User: The target is a DUF2283 domain-containing protein, with this sequence: MKEPYLEVTFRHGQPLAAYLYLPRQQGEKSRKTAKAGQGLIIDFGESGNPIGIEITAPSNVTADDINCVLVKLGLSRISNKELAPLHAA

The starting antibody Fv is: VH: EVKLLESGPGLVQPSQTLSLTCTVSGFDDDYSSDSWVRQPPGKGLEWIAAISDEGSTKYNSALKSRLSINRDTSKSQVFLKMNSLQTEDTAIYFCTRSFGGSALLYWGPGTMVTVSS VL: DIQMTQSPPSLSASLGDKVTITCQASQDVGIRFAWYQQKPGKAPRQLIRYANQRTLGTPSRFSGSGSGRDFSFSISNVASEDIASYYCLQWKSGNTFGAGTKLEIK

Predicted starting complex, target first:
Amino acid sequence: MKEPYLEVTFRHGQPLAAYLYLPRQQGEKSRKTAKAGQGLIIDFGESGNPIGIEITAPSNVTADDINCVLVKLGLSRISNKELAPLHAA
Amino acid sequence: EVKLLESGPGLVQPSQTLSLTCTVSGFDDDYSSDSWVRQPPGKGLEWIAAISDEGSTKYNSALKSRLSINRDTSKSQVFLKMNSLQTEDTAIYFCTRSFGGSALLYWGPGTMVTVSS
Amino acid sequence: DIQMTQSPPSLSASLGDKVTITCQASQDVGIRFAWYQQKPGKAPRQLIRYANQRTLGTPSRFSGSGSGRDFSFSISNVASEDIASYYCLQWKSGNTFGAGTKLEIK
């Protein structure tokens, strides 16, 4: 299982959007989504497994909000240090 | 943390209807599905029925004619009814919750139901 | 309906052993497949989902493999706390548990 990783898109030095990649098979694409509150959207792959979390409003979400979704799905938490780019100035 | 707690009658007589309640707390119901699973003493696990947060139901085909699963979202409760009980329905009944394809992830401690005259 | 044939029904191991349990589905279930541990007197606990993904809190000595119809579950370095029954589950169509494997330490 590969480690999750966070990709952040910045605009004028502020986080605009982000995507948390979850472990997936190579080339696996989102087939279904679910809203998880706070601008978070869970992407599900072809087999129904969670493969990513879309973070559409980084300023409206905390590390705890993201980790609550991960724990709810039975996945490991991501450290505050790894999620720190969501709120980079 | 999700907590599930089953409640039921304990002892029932053959031919009666079983009514079980599962009370769920800890997380909201978004993208959830709740199931009942039973285990006769000394035997394996048998899935019985499920209900989604949208109200969609699924039943074990061998038991379907005797089953009804419902929910009350305002009280965070899930209900199982099983008609025409027989001694073979004696089991521990577990409530379990899944979120977004997690399969049966969170489990209550179970409640024993004994069907005996 | 999908049947799950789980083998063996019971298993005796020494501490430190590696043990392997198998399940065969009667139909292709893809990777909608999980493994559960049930200690005596307790509710089942999910250890692995999607054939090989450890659930939060599952020790790394537990592993799973397979897809489609043939699935395998292994415990490396068996410890006394691994005394339990183990069940496979498919959820491609309905939900079907295997009959279980009881692990004992000799």
């Amino acid at each position: 299982m590969k480690e999750p990783y966070l990709e952040v898109t910045f605009r004028h030095g502020q986080p605009l959007a982000a995507y948390l990649y979850l472990p997936r098979q190579q080339g696996e694409k989102s087939r279904k989504t679910a809203k998880a509150g706070q601008g978070l959207i869970i992407d599900f792959g072809e087999s129904g497994n969670p493969i990513g979390i879309e973070i559409t409003a980084p300023s409206n979400v905390t590390a705890d909000d993201i980790n609550c979704v991960l724990v709810k799905l039975g996945l490991s938490r991501i450290s505050n240090k790894e999620l720190a780019p969501l709120h980079a100035a | 943390e999700v907590k599930l707690l089953e409640s039921g009658p304990g002892l029932v007589q053959p031919s009666q209807t079983l009514s079980l309640t599962c009370t769920v707390s800890g997380f909201d119901d978004d993208y959830s599905s709740d199931s009942w699973v039973r285990q006769p003493p000394g035997k394996g696990l048998e899935w019985i029925a499920a209900i989604s947060d949208e109200g969609s139901t699924k039943y074990n085909s061998a038991l379907k004619s005797r089953l009804s699963i419902n929910r009350d979202t305002s009280k965070s409760q899930v209900f199982l009814k099983m008609n025409s009980l027989q001694t073979e329905d004696t089991a521990i009944y577990f409530c379990t919750r899944s979120f977004g394809g997690s399969a049966l992830l969170y489990w209550g401690p179970g409640t024993m139901v004994t069907v005996s005259s | 309906d999908i049947q799950m044939t789980q083998s063996p029904p019971s298993l005796s191991a020494s501490l430190g052993d590696k043990v392997t349990i198998t399940c065969q589905a009667s139909q292709d279930v893809g990777i909608r497949f999980a493994w559960y541990q049930q200690k005596p007197g307790k509710a089942p606990r999910q250890l692995i989902r999607y054939a090989n993904q450890r659930t939060l809190g599952t020790p790394s000595r537990f592993s799973g493999s397979g897809s489609g119809r043939d699935f395998s579950f292994s415990i490396s370095n068996v410890a006394s706390e691994d005394i339990a029954s183990y069940y496979c589950l498919q959820w491609k169509s309905g939900n079907t548990f295997g009959a279980g494997t009881k692990l004992e330490i000799k």

Expert: The structures and effects described here all come from computation, and none rests on binding measurements.

User: Numbering each chain sequentially, would methionine in place of VL Leu56 likely compromise the hold on the target?

Expert: Unlikely; the predicted hold tightens, and this design becomes the parent sequence. In CDR-L2, both residues pack against the target's Val71, Gly74, Leu75 and Ser76 and form a backbone hydrogen bond with Gly74. The unchanged contacts don't explain the gain, though flexible methionine may fit this surface more comfortably.

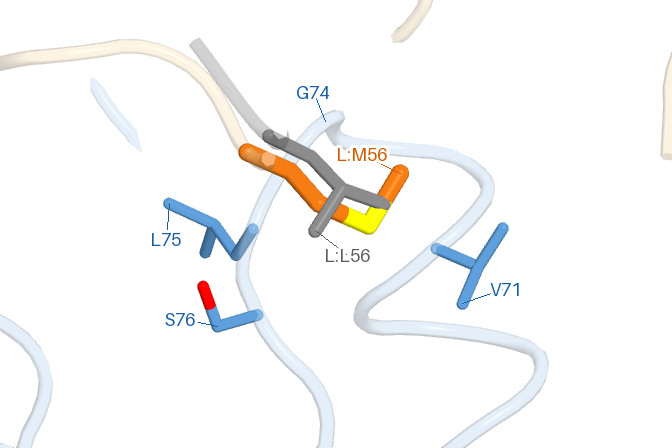
Methionine (orange) in place of VL Leu56 (gray), with target residues Val71, Gly74, Leu75 and Ser76 in blue. Each close-up shows one of several predicted models, with close polar atoms joined by dashes; only those that persist from model to model count as bonds in the text.

User: Is binding better with isoleucine in place of VH Ser98?

Expert: No, it is predicted to be far worse. This CDR-H3 serine makes no steady target contact, yet with isoleucine no reliable complex emerges. A bulky, branched side chain may disturb the loop's shape.

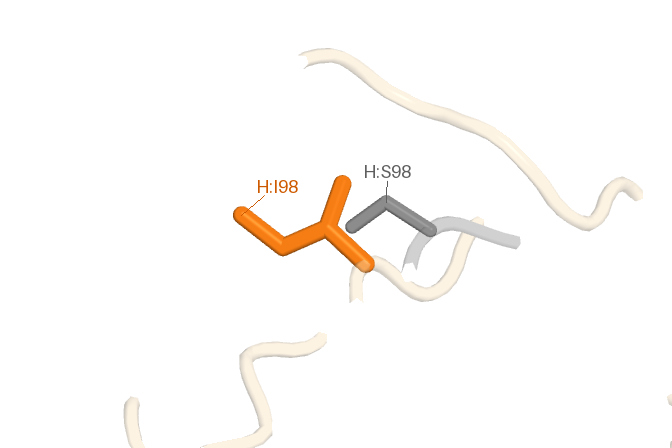
Isoleucine in place of VH Ser98, with no target residue near enough to show.

User: Is isoleucine in place of VH Ser102 deleterious to binding?

Expert: No, it is predicted to be about neutral, so the parent stays. This CDR-H3 serine only grazes the target's Leu73, while isoleucine packs against Leu73 and Pro50. CDR-H1 also shifts, gaining contacts with the target's Lys32, Ala34 and Lys35 but losing those with Cys68 and Ala36, along with the salt bridge from VH Asp28 to target Lys72. Gains and losses may cancel.

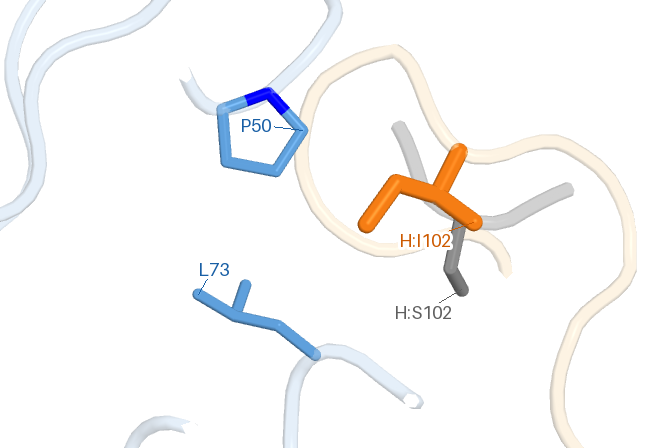
Isoleucine in place of VH Ser102, beside target Pro50 and Leu73.

User: Is tyrosine in place of VH Phe27 an upgrade over the parent sequence?

Expert: No, it's a sideways move in predicted binding and isn't kept. This CDR-H1 phenylalanine lies against Cys68, Val71 and Lys72 on a target helix. Tyrosine retains only Lys72, while VH Tyr106 gains a hydrogen bond to that lysine's backbone, perhaps offsetting the lost packing.

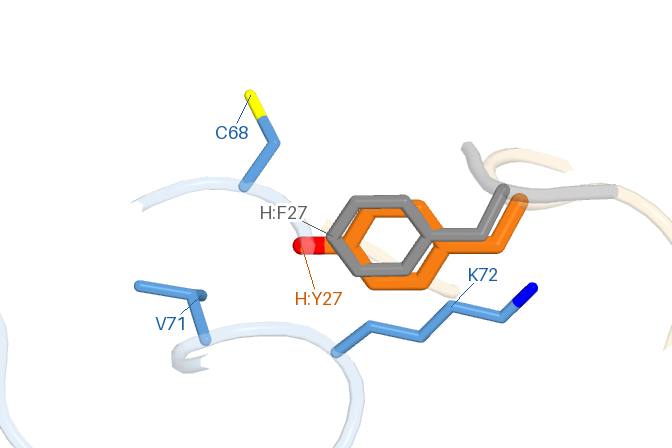
Tyrosine in place of VH Phe27, beside target Cys68, Val71 and Lys72.

User: Does phenylalanine in place of VH Tyr31 enhance binding?

Expert: No, it reduces predicted binding. This CDR-H1 tyrosine spans the target's strand residues Ala34, Ala36 and Ile42 and helix residues Lys72 and Leu73. Phenylalanine loses Ala34 and Leu73, suggesting that the hydroxyl extends the side chain's reach or helps seat its ring.

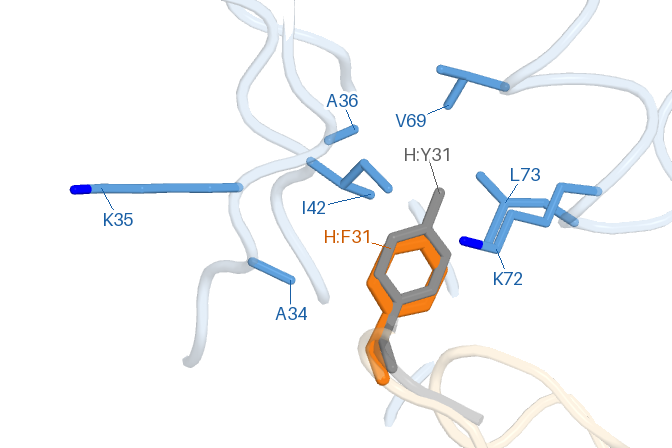
Phenylalanine in place of VH Tyr31, among target residues including Ala34, Ala36, Ile42, Lys72 and Leu73.

User: Would lysine in place of VL Arg49 likely weaken the hold?

Expert: Yes, severely, according to the prediction. This framework arginine hydrogen-bonds to the backbone of the target's Leu73 and packs against Gly74, just past the helix. With lysine, the binder's placement becomes uncertain. Positive charge alone seems insufficient; arginine's longer reach and flat hydrogen-bonding group probably matter.

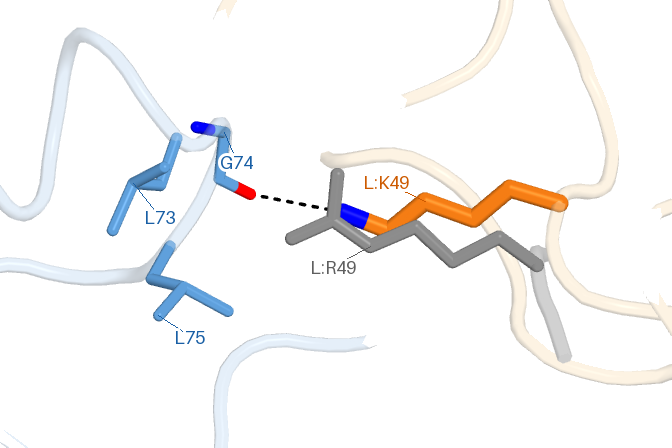
Lysine in place of VL Arg49, beside target Leu73, Gly74 and Leu75.

User: Is binding better with lysine in place of VL Tyr50, or not?

Expert: Not better; the computed result is much worse. This CDR-L2 tyrosine rests on Ser47 and Asn49 in a target loop and hydrogen-bonds to the backbone of Gly48 and Asn49. Lysine yields no dependable binding arrangement, plausibly because a flexible chain cannot replace a flat ring with a firmly positioned hydroxyl.

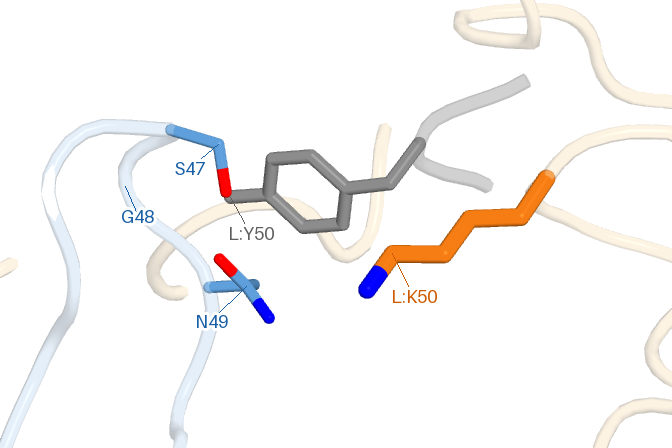
Lysine in place of VL Tyr50, beside target Ser47, Gly48 and Asn49.

User: Is glutamine in place of VH Asp28 deleterious?

Expert: Yes, it is predicted to be highly deleterious. Aspartate in CDR-H1 forms a salt bridge with the target's Lys72, and with glutamine the complex cannot be modelled with confidence. Glutamine is both neutral and longer, so either charge or fit could be responsible.

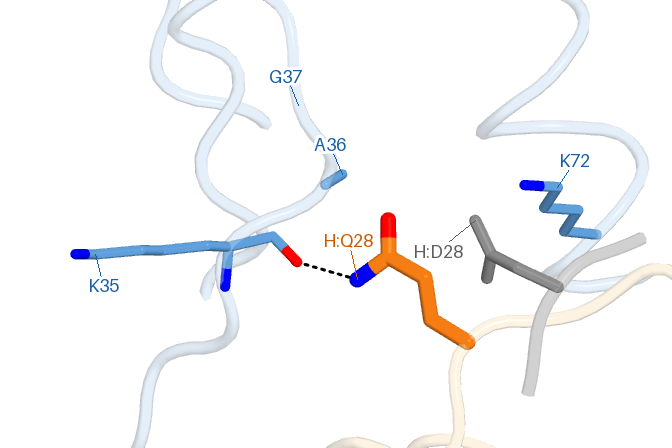
Glutamine in place of VH Asp28, near target Lys35, Ala36, Gly37 and Lys72.

User: Is alanine in place of VH Phe99 an upgrade for binding?

Expert: No, it's a steep predicted downgrade. This CDR-H3 ring packs against the target's Lys72, whose long hydrocarbon stem suits an aromatic partner. Alanine offers only a methyl group, and the loss of that surface may be why no convincing complex forms.

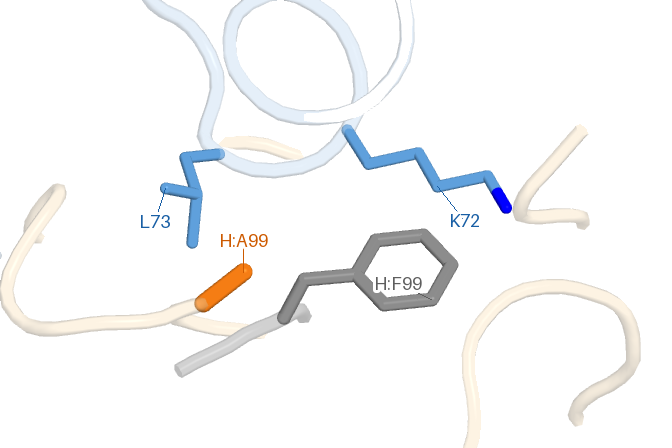
Alanine in place of VH Phe99, beside target Lys72 and Leu73.

User: Does tyrosine in place of VL Arg32 enhance binding?

Expert: No, it greatly reduces modelled binding. This CDR-L1 arginine packs against the target's Ser47 and hydrogen-bonds to the backbone of Glu46 and Ser47. Tyrosine instead hydrogen-bonds to the target's Glu28 and Ser47 and packs against Ser47 and Asn49. Elsewhere, VL Ile31 loses target Ser47, VH Phe27 loses Cys68, and VH Tyr31 loses Ala36. The new bonds seem to come at the cost of the wider fit.

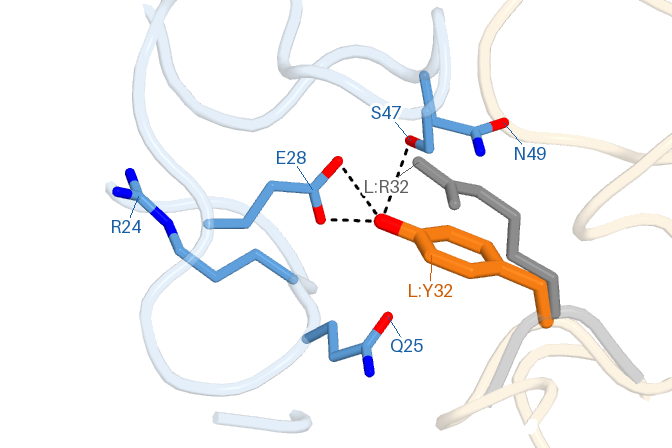
Tyrosine in place of VL Arg32, with the old binder laid onto the new pose, near target Glu28, Ser47 and Asn49.

User: Would glutamate in place of VH Phe99 likely compromise the hold?

Expert: Yes, the hold is expected to weaken sharply. Glutamate could in principle pair with the target's Lys72, but the ring that packs there is gone and no trustworthy docking emerges. Together with alanine, this suggests the position needs a broad packing surface that opposite charge cannot replace.

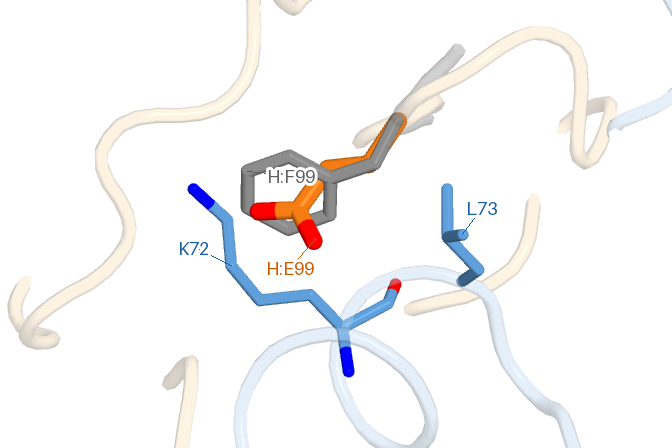
Glutamate in place of VH Phe99, laid onto the earlier design's pose, beside target Lys72 and Leu73.

User: Is binding better with serine in place of VH Gly100?

Expert: No, it is predicted to be worse. This CDR-H3 glycine brushes the target's Phe44, Gly48, Pro50 and Leu73, while serine makes no lasting contact. Neighboring VH Phe99 leaves target Lys72 for Phe44, Pro50 and Leu73; VH Phe27 loses Cys68, and VH Tyr31 loses Leu73. Glycine may permit a loop shape that a side chain disrupts.

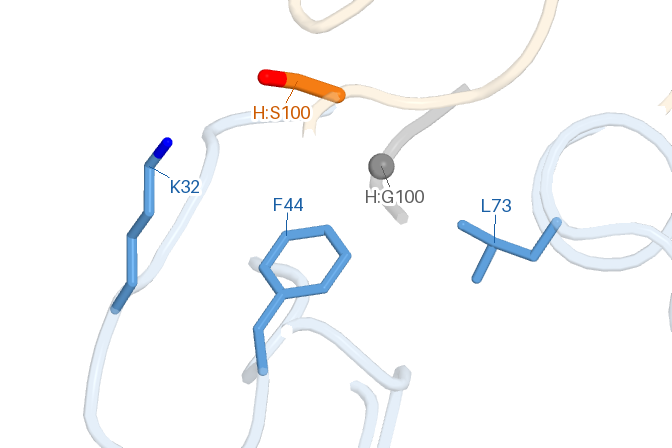
Serine in place of VH Gly100, near target Lys32, Phe44 and Leu73.

User: Is glutamate in place of VH Asp28 deleterious to binding?

Expert: Yes, strongly so in the prediction. Glutamate keeps the negative charge but makes only faint contact with the target's Lys72, and the salt bridge is lost. Since glutamine is similarly long and also fares poorly, aspartate's short reach appears important.

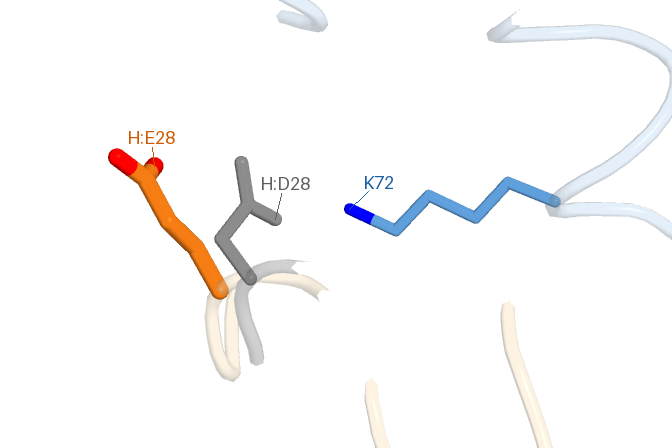
Glutamate in place of VH Asp28, beside target Lys72.

User: Is tyrosine in place of VH Phe99 an upgrade over the parent sequence?

Expert: Yes, it's a predicted upgrade, and it joins VL Met56 in the parent. Tyrosine packs against the target's Lys72 as phenylalanine does, preserving the ring that alanine and glutamate lack. The hydroxyl may suit this partly polar setting, but it shows no target hydrogen bond to account for the gain.

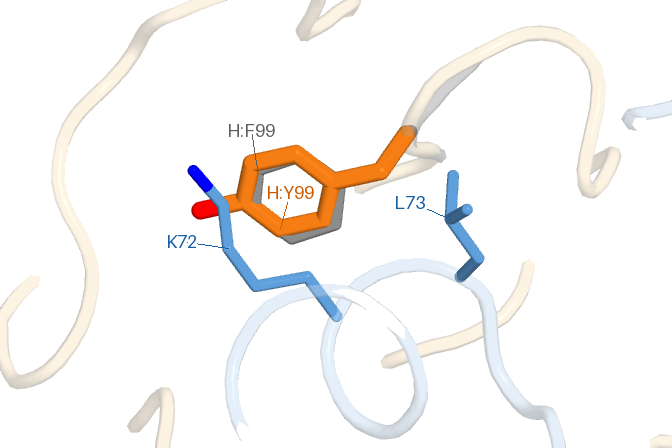
Tyrosine in place of VH Phe99, beside target Lys72 and Leu73.

User: Does tyrosine in place of VL Asn95 enhance binding?

Expert: Yes, it enhances predicted binding and is carried forward. Neither residue at this CDR-L3 position touches the target consistently, so contacts offer no explanation. An indirect effect on the neighboring loops is possible.

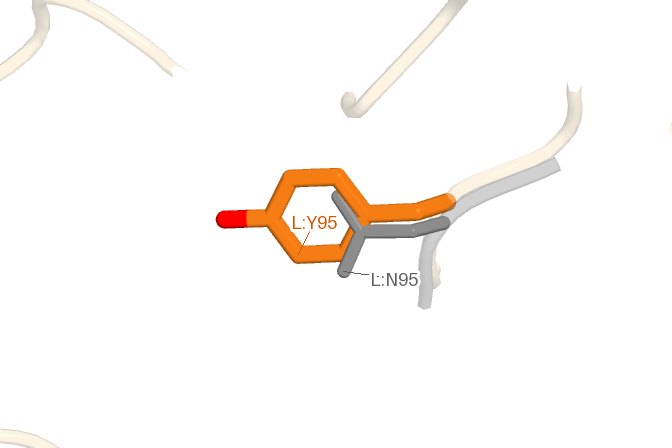
Tyrosine in place of VL Asn95, with no target residue close enough to appear.

User: Would isoleucine in place of VL Met56 likely loosen the hold?

Expert: Yes, the modelled hold is far weaker. Isoleucine keeps the target's Leu75 and Ser76 but loses Val71 and Gly74, including the backbone hydrogen bond. Leucine and methionine both retain these, so isoleucine's branching right beside the backbone may obstruct a close approach.

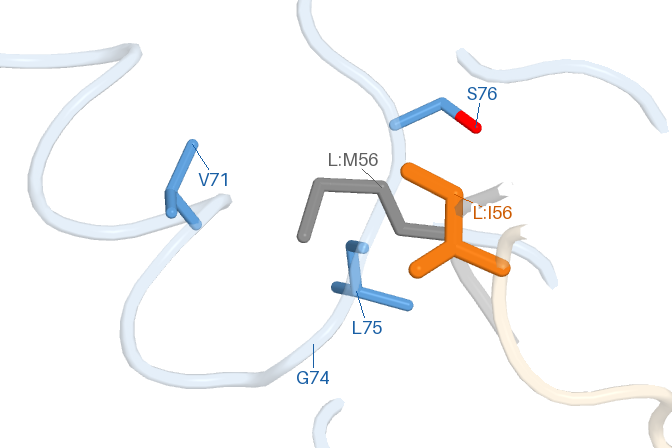
Isoleucine in place of VL Met56, beside target Val71, Gly74, Leu75 and Ser76.

User: Is binding better with alanine in place of VH Gly100, or not?

Expert: Not better; it is predicted to be far worse. Glycine's light touch on the target's Phe44 and Leu73 disappears, and VH Tyr99 packs against them instead. VH Phe27 loses target Cys68 and Val71, and VH Tyr31 loses a hydrogen bond that it makes to Lys72 in the current parent. As with serine, even a small side chain seems to rearrange the loop.

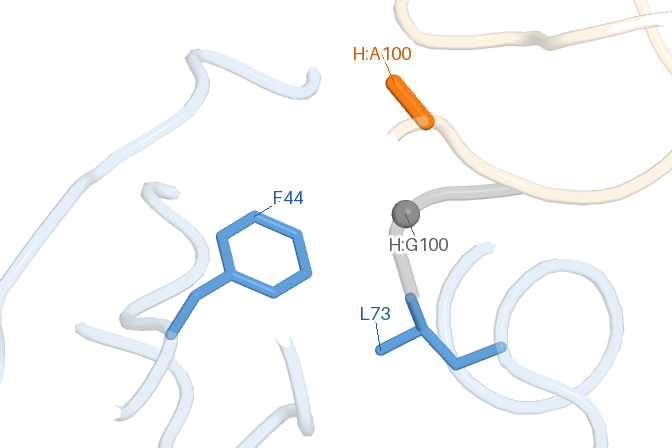
Alanine in place of VH Gly100, near target Phe44 and Leu73.

User: Is phenylalanine in place of VH Tyr99 deleterious?

Expert: Yes, predicted binding declines, so tyrosine stays. Either ring packs against the target's Lys72, but with phenylalanine, VH Tyr31 loses its hydrogen bond to that lysine. The hydroxyl at position 99 may help organize the residues around it.

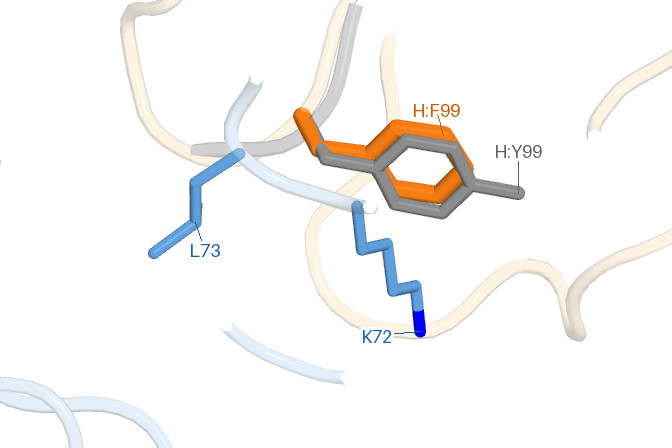
Phenylalanine in place of VH Tyr99, beside target Lys72 and Leu73.

User: Which design is best overall?

Expert: The one combining VL Met56, VH Tyr99 and VL Tyr95. It is predicted to bind far better than the start, with a confidently modelled interface.

Its sequence is: VH: EVKLLESGPGLVQPSQTLSLTCTVSGFDDDYSSDSWVRQPPGKGLEWIAAISDEGSTKYNSALKSRLSINRDTSKSQVFLKMNSLQTEDTAIYFCTRSYGGSALLYWGPGTMVTVSS VL: DIQMTQSPPSLSASLGDKVTITCQASQDVGIRFAWYQQKPGKAPRQLIRYANQRTMGTPSRFSGSGSGRDFSFSISNVASEDIASYYCLQWKSGYTFGAGTKLEIK

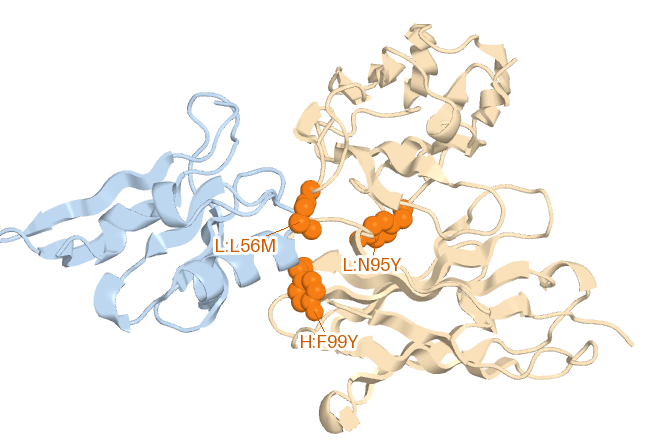
The final complex, with the target pale blue, the binder pale orange and the substituted side chains as orange spheres.

User: What does this target want from a binder?

Expert: The predictions favor surrounding the target's Lys72 with a short acid, VH Asp28, and aromatic rings at VH 27, 31 and 99. Tyrosine is preferred at 31 and 99, while either phenylalanine or tyrosine serves at 27.

They also favor hydrogen bonds to the target's backbone: VL Arg32 and Tyr50 along the loop from Glu46 to Asn49, and VL Arg49 at Leu73. Methionine is the best residue tried at VL 56, lying across target Val71 and Gly74 to Ser76. Away from direct contact, tyrosine is favored at VL 95.

The predictions argue against a side chain at VH Gly100, isoleucine at VH 98 or VL 56, and removing the ring at VH 99 or VL 50. Matching charge is not enough at VH Asp28 or VL Arg49, and extra contacts, as with isoleucine at VH 102, need not improve predicted binding when others are lost.